Q: What is the target, and where is the site?

A: It is a nuclear transport factor 2 family protein from Pseudomonadaceae. The site spans helices, strands and loops, mixing hydrophobic side chains with polar and charged ones.

Q: The target sequence is: MAHKPYEGAPAVNLILNTVLQVFEGFRYHRELASAEGRDVVLEFSASVGDRELKGIDLIRFDETGRIIEFEVMVRPMSGLQALGDEMKRRLAAYGGS

The starting binder, a nanobody, is: EVQLVESGGGLVQPGRSLTLSCAASGFTVSTSYVGWYRQAPGKQRELVAAILASIIKYADSVKGRFTISRDNAKNSIYLQMNSLRPEDTALYYCAALPPPFFLHEYWGQGTQVTVSS

How should I read the results?

A: Structures and changes in binding alike are predictions, not measurements. Numbering runs sequentially along each chain, not by an antibody scheme. Each round mutates the incumbent, the best binder so far, and is compared with it.

Q: What do Ser54Gly, Leu97Phe and Phe101Ile do in round 1?

A: In CDR2, Ser54 hydrogen-bonds to target Glu31. In CDR3, Leu97 touches target Met1 and Ala2, while Phe101 meets target Tyr28, Ile59, Ile67 and Phe70. Predicted affinity is far lower. No reliable pose emerges, and the mutations' effects cannot be separated.

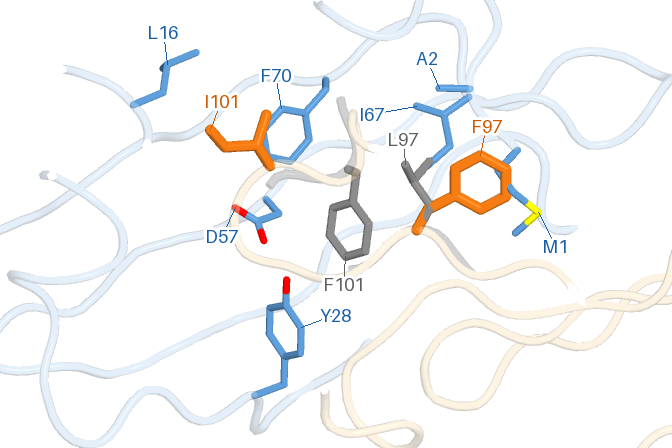
Phe101Ile and Leu97Phe, old side chains gray and new ones orange, with target residues including Met1, Tyr28 and Phe70 in blue. Throughout, dashed lines are the polar contacts of just the one model drawn; the text counts only contacts that most of the models share.

Q: And Glu105Leu alone?

A: Glu105, in CDR3, rests against target Met1 and hydrogen-bonds to its backbone. Predicted affinity is much lower, with no dependable pose. Leucine's side chain cannot make that bond, which may matter when nothing compensates.

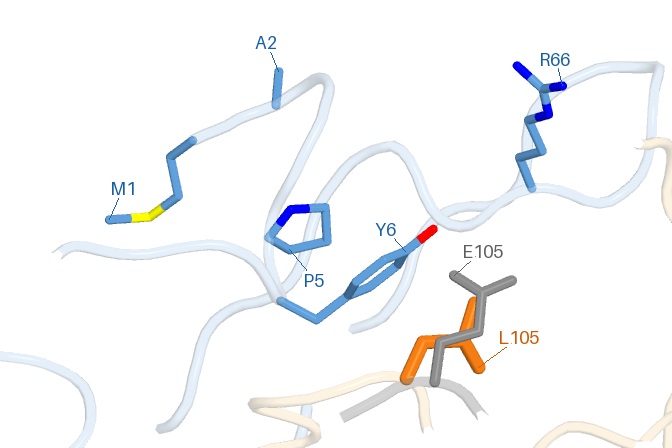
Glu105Leu with target Met1, Pro5 and Arg66.

Q: What about Val34Tyr, Gly35Ala and Ala96Met?

A: These CDR1 and CDR3 positions only graze target Met1. The variant has lower predicted affinity and an uncertain placement. Larger side chains might crowd the nanobody's own fold.

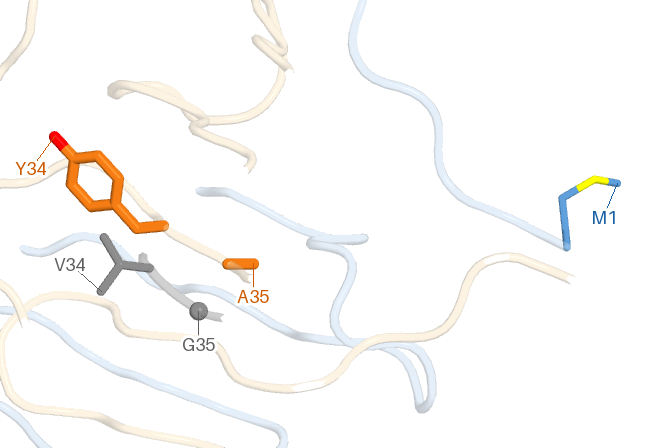
Val34Tyr and Gly35Ala with target Met1.

Q: How does round 4 go, with Lys57Arg and Leu97Ile?

A: Lys57, in CDR2, bonds to the target's Gly37 backbone and touches its Phe61; Leu97 lies against the target's N-terminus. Predicted affinity is lower. Arginine keeps Phe61 but bonds to the target's Asp62 backbone instead, and isoleucine merely brushes target Ile67. Binder Tyr33 and Tyr37 lose target Met1, a possible cause.

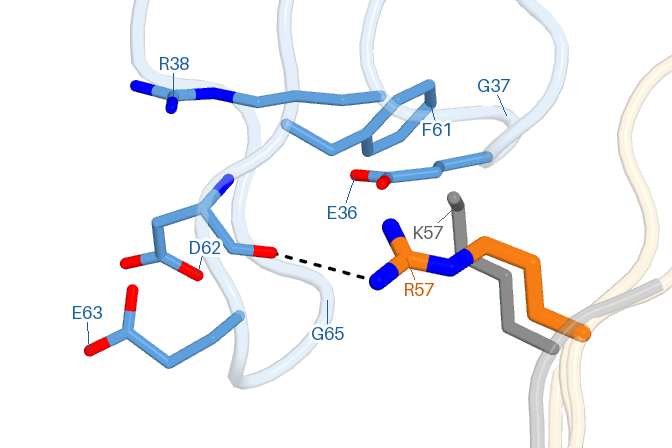
Lys57Arg with target Gly37, Phe61 and Asp62.

Q: What comes of Leu52His with Pro99Ile?

A: Leu52, in CDR2, contacts target Leu42, while Pro99, in CDR3, skims target Leu20 and Tyr28. The pair gives far lower predicted affinity and no trustworthy pose. Polar histidine may suit that hydrophobic spot poorly, or the loop may miss proline's stiffness.

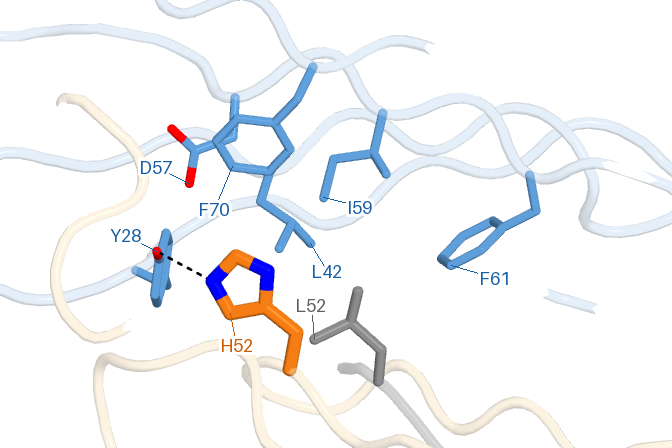
Leu52His with target Leu42, Ile59 and Phe61.

Q: And Tyr33Leu, Leu97Phe and Phe101Tyr?

A: Tyr33, in CDR1, touches target Met1, Phe61 and Ile67 and bonds to the target's Gly65 backbone. Leu97 meets the target's N-terminus, and Phe101 the patch around target Phe70. Predicted affinity is far lower. With the pose unresolved, contacts cannot say why.

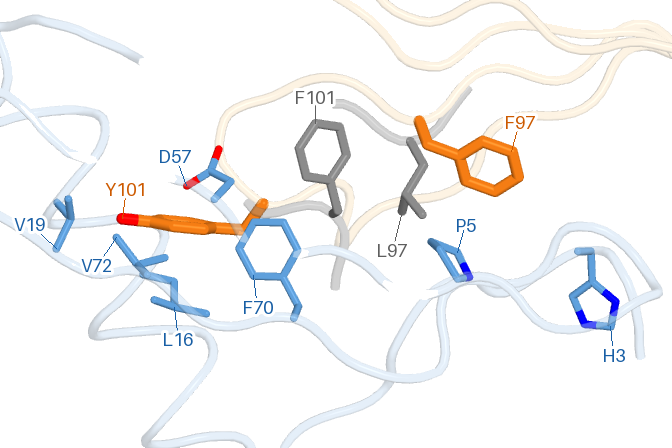
Phe101Tyr and Leu97Phe with target Pro5, Leu16 and Phe70.

Q: Round 7 pairs Leu52Phe with Phe102Trp. What happens?

A: Leu52 sits on target Leu42. Phe102, in CDR3, contacts target Tyr6, Leu16 and Phe70, and its backbone bonds to that of Tyr6. Predicted affinity comes out lower, without a reliable pose. Both replacements are hydrophobic but bulkier, so fit may be the problem.

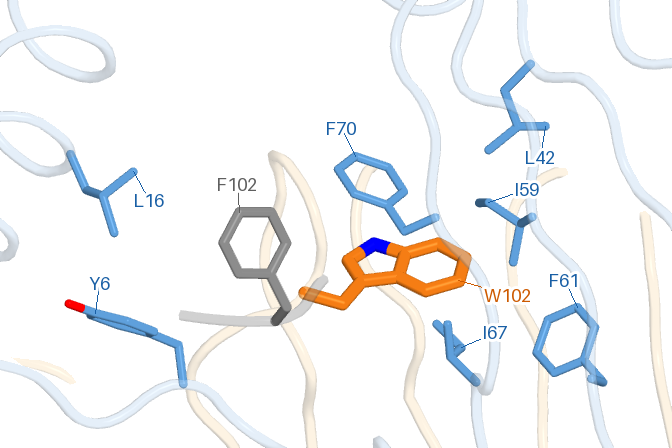
Phe102Trp with target Tyr6, Leu16 and Phe70.

Q: What about Pro99Leu and Phe101Asn?

A: Pro99 hardly reaches the target, whereas Phe101 lies among target Tyr28, Ile59, Ile67 and Phe70. Predicted affinity is about unchanged, so the incumbent stays. Leu99 reaches Phe70, and Asn101 bonds to target Asn13 and Asn17 while touching Leu16. These gains may offset the lost ring and binder Phe102's lost backbone bond.

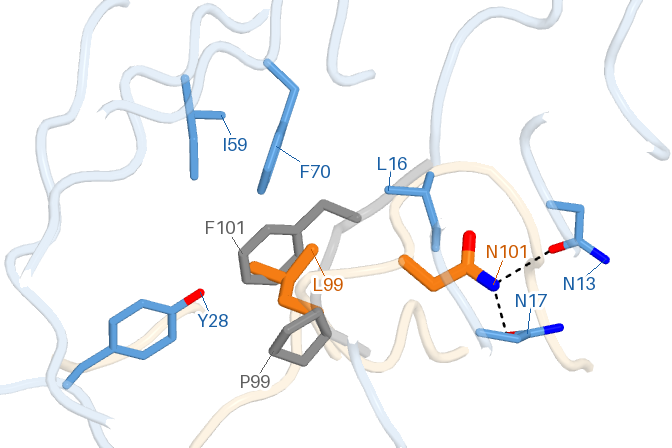
Phe101Asn and Pro99Leu with target Asn13, Asn17 and Phe70.

Q: And Ala95Trp with Glu105Ile?

A: Both original CDR3 residues touch target Met1, and Glu105 also bonds to it. Predicted affinity is lower. The binder shifts, neither new residue holds a contact, and binder Tyr33 and Tyr37 leave Met1, apparently with nothing in exchange.

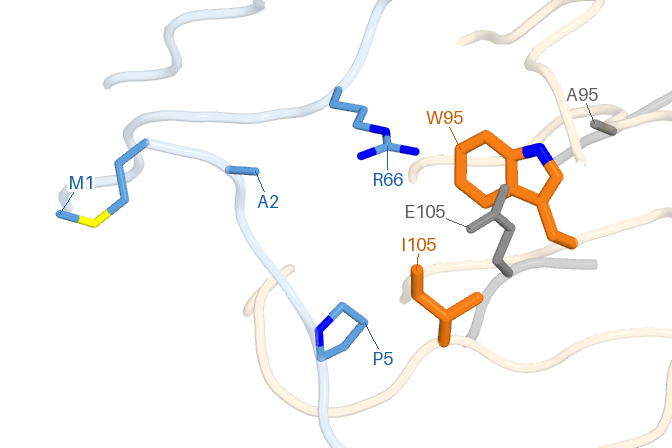
Glu105Ile and Ala95Trp with target Met1, Ala2 and Pro5.

Q: What does Leu97Phe do by itself in round 10?

A: It replaces the leucine lying against target Met1 and Ala2. Predicted affinity is lower, leaving the starting design still the incumbent. The ring finds no steady partner, and the pose moves, taking binder Tyr33 and Tyr37 off Met1. New contacts with target Thr64, Phe26 and Leu16 seem insufficient to compensate.

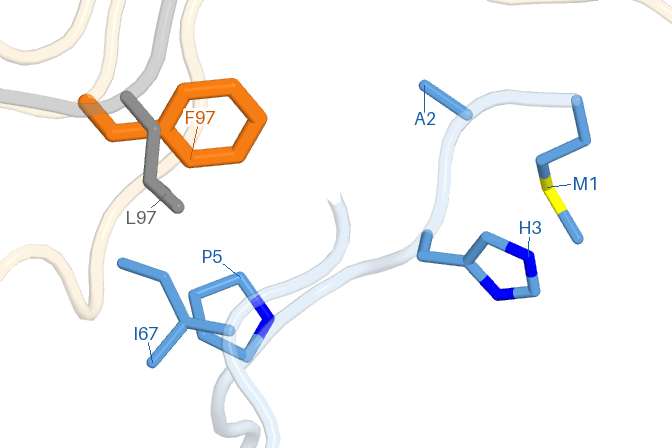
Leu97Phe with target Met1, Ala2 and Ile67.

Q: How about Ala53Gln?

A: Ala53, in CDR2, touches target Glu31. Predicted affinity is higher, and this becomes the incumbent. Glutamine keeps Glu31 and extends to target Tyr28 and Leu42, so its length probably covers strand surface that alanine cannot. Binder Leu103 and His104 also gain contact with target Asn17.

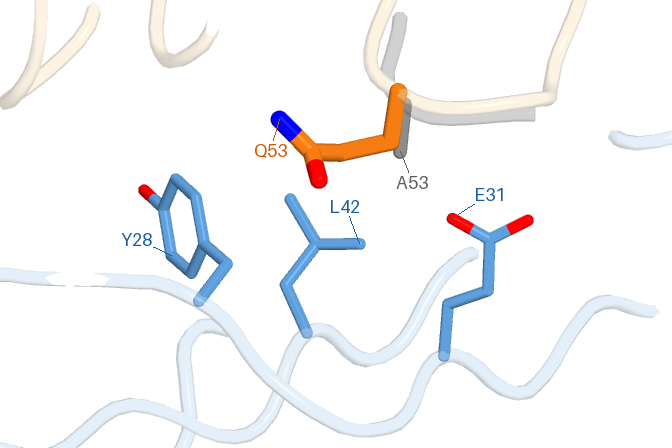
Ala53Gln with target Tyr28, Glu31 and Leu42.

Q: What follows from Leu97Glu, Glu105Thr and Tyr106Pro?

A: Leu97 touches target Met1, Glu105 bonds to Met1 and touches target Pro5, and Tyr106, also in CDR3, has no stable contact. Together the mutations give higher predicted affinity, and all carry forward. The new residues only brush target Ile67, Leu16 and Asn13, respectively, but the pose shifts. Binder Tyr33 and Tyr37 release Met1, binder Val2 meets target Leu16 and Asn17, and binder Phe27 meets target Leu20. These helix contacts plausibly repay the loss, though no single mutation can take credit.

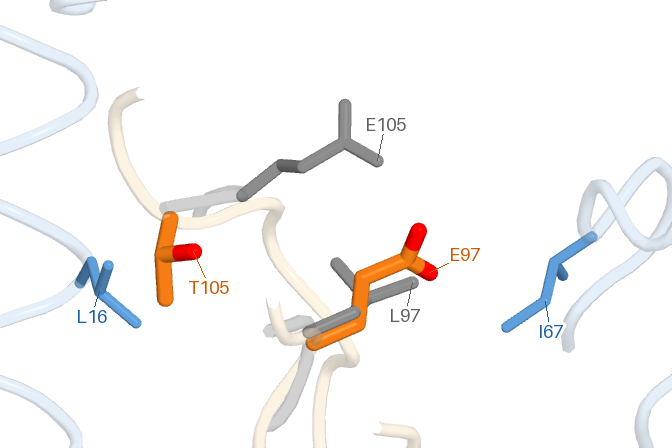
Glu105Thr and Leu97Glu with target Leu16 and Ile67.

Q: And Tyr33Lys with Pro98Ile in round 13?

A: Tyr33 contacts target Phe61, Ile67 and the Gly65 backbone; Pro98, in CDR3, contacts target Leu16 and Leu20. Predicted affinity is higher, making this the incumbent. Both replacements keep those partners: lysine, like tyrosine, offers a nonpolar stretch ending in a hydrogen-bond donor. Binder Leu52 and Ile55 gain Phe61, and binder Leu47 gains target Arg66, though bonds to target Asn17 and Tyr28 go. Closer hydrophobic packing may explain it, through either mutation or both.

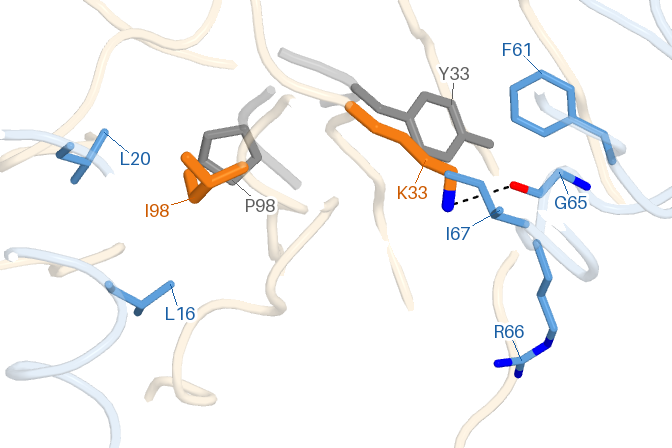
Tyr33Lys and Pro98Ile with target Leu16, Leu20, Phe61, Gly65 and Ile67.

Q: What about Gln53Ala, Lys57Arg and His104Glu?

A: Gln53 touches target Tyr28 and Leu42. Lys57 bonds to the target's Glu36 and Gly37 backbones and touches its Phe61 and Gly65. His104, in CDR3, grazes target Val12 and Leu16. Predicted affinity is far lower. Alanine loses Tyr28, arginine loses Glu36 and Phe61, and glutamate stays peripheral. Binder Lys33 also loses its Gly65 bond. Undoing Ala53Gln probably contributes, but its share is unknown.

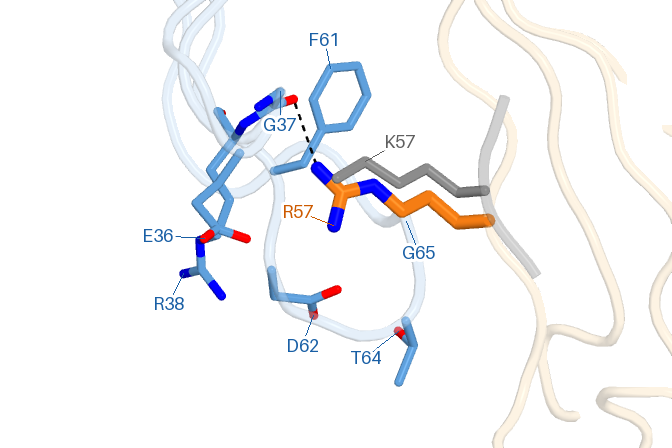
Lys57Arg with target Glu36, Gly37, Phe61 and Gly65.

Q: How does Ser54Glu fare?

A: Ser54 bonds to target Glu31 through both backbone and side chain. With glutamate, predicted affinity is lower. It scarcely touches Glu31, suggesting that lost hydrogen bonds and repulsion between like charges are responsible.

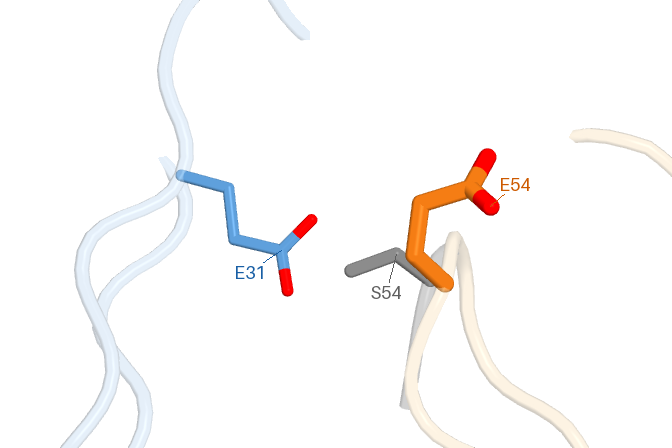
Ser54Glu with target Glu31.

Q: And Val34Met?

A: Val34 has no lasting target contact. Predicted affinity is essentially the same, and valine stays. Methionine makes no steady contact either, which probably explains the indifference.

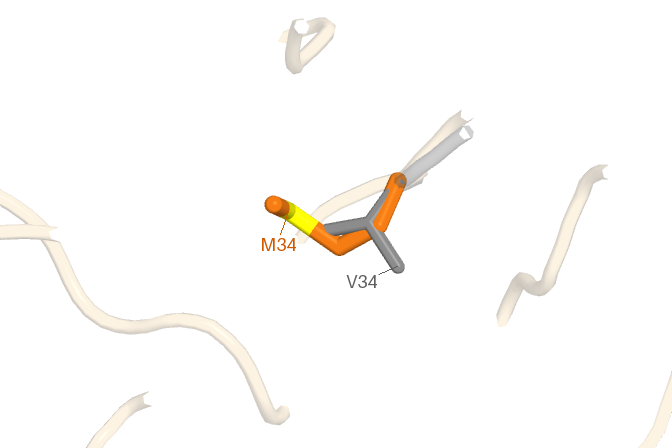
Val34Met, with no target residue near enough to draw.

Q: What do Ile55Leu, Leu103Glu and Pro106Ile do?

A: Ile55, in CDR2, touches target Glu31, Val40 and Phe61; Leu103 lies on target Leu16 and Val19; Pro106 meets target Val12. Predicted affinity is much lower. Leu55 loses Phe61, Glu103 holds no contact, and Ile106 moves to Leu16. A charge facing the hydrophobic helix is a plausible cause, though it is not isolated.

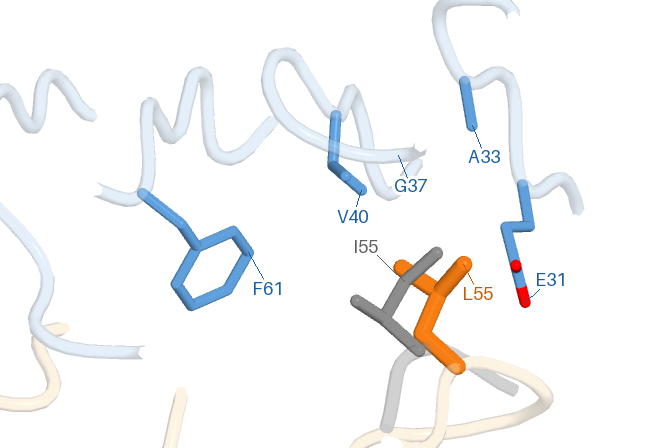
Ile55Leu with target Glu31, Val40 and Phe61.

Q: Which design is best overall?

A: The round 13 design, with far higher predicted affinity than the start and a confidently modelled interface. It carries Tyr33Lys, Ala53Gln, Leu97Glu, Pro98Ile, Glu105Thr and Tyr106Pro.

Its sequence is: EVQLVESGGGLVQPGRSLTLSCAASGFTVSTSKVGWYRQAPGKQRELVAAILQSIIKYADSVKGRFTISRDNAKNSIYLQMNSLRPEDTALYYCAAEIPPFFLHTPWGQGTQVTVSS

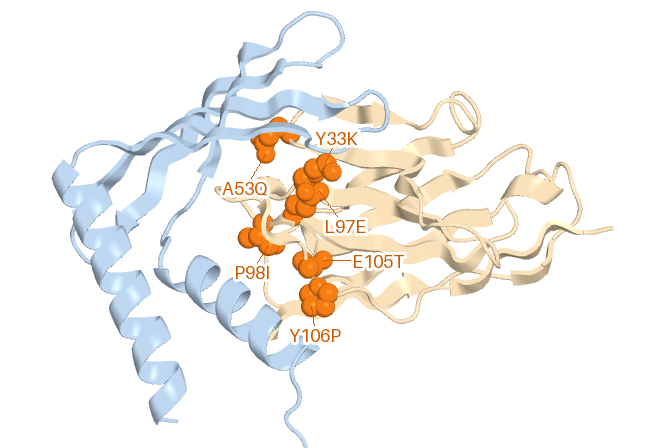
The final complex, target pale blue and binder pale orange, with side chains that differ from the start as orange spheres.

Q: What does this target want from a binder?

A: The predictions favor a hydrophobic CDR3. Binder Ile98 and Leu103 cover the helix around target Leu16, helped by binder Val2 and Phe27. Binder Pro99, Pro100, Phe101 and Phe102 meet a patch including target Phe23, Phe26, Tyr28 and Phe70.

In CDR2, they favor aliphatic Leu52 and Ile55 against target Phe61, glutamine's reach at 53, and a small hydrogen-bonding serine at 54. Binder lysines at 33 and 57 combine packing with bonds to the target's loop backbones.

They disfavor an acid facing target Glu31, and giving up target Met1 without enough new contact elsewhere. Arginine at binder position 57 and a charge at 103 also look unfavorable, though both appear only alongside other mutations.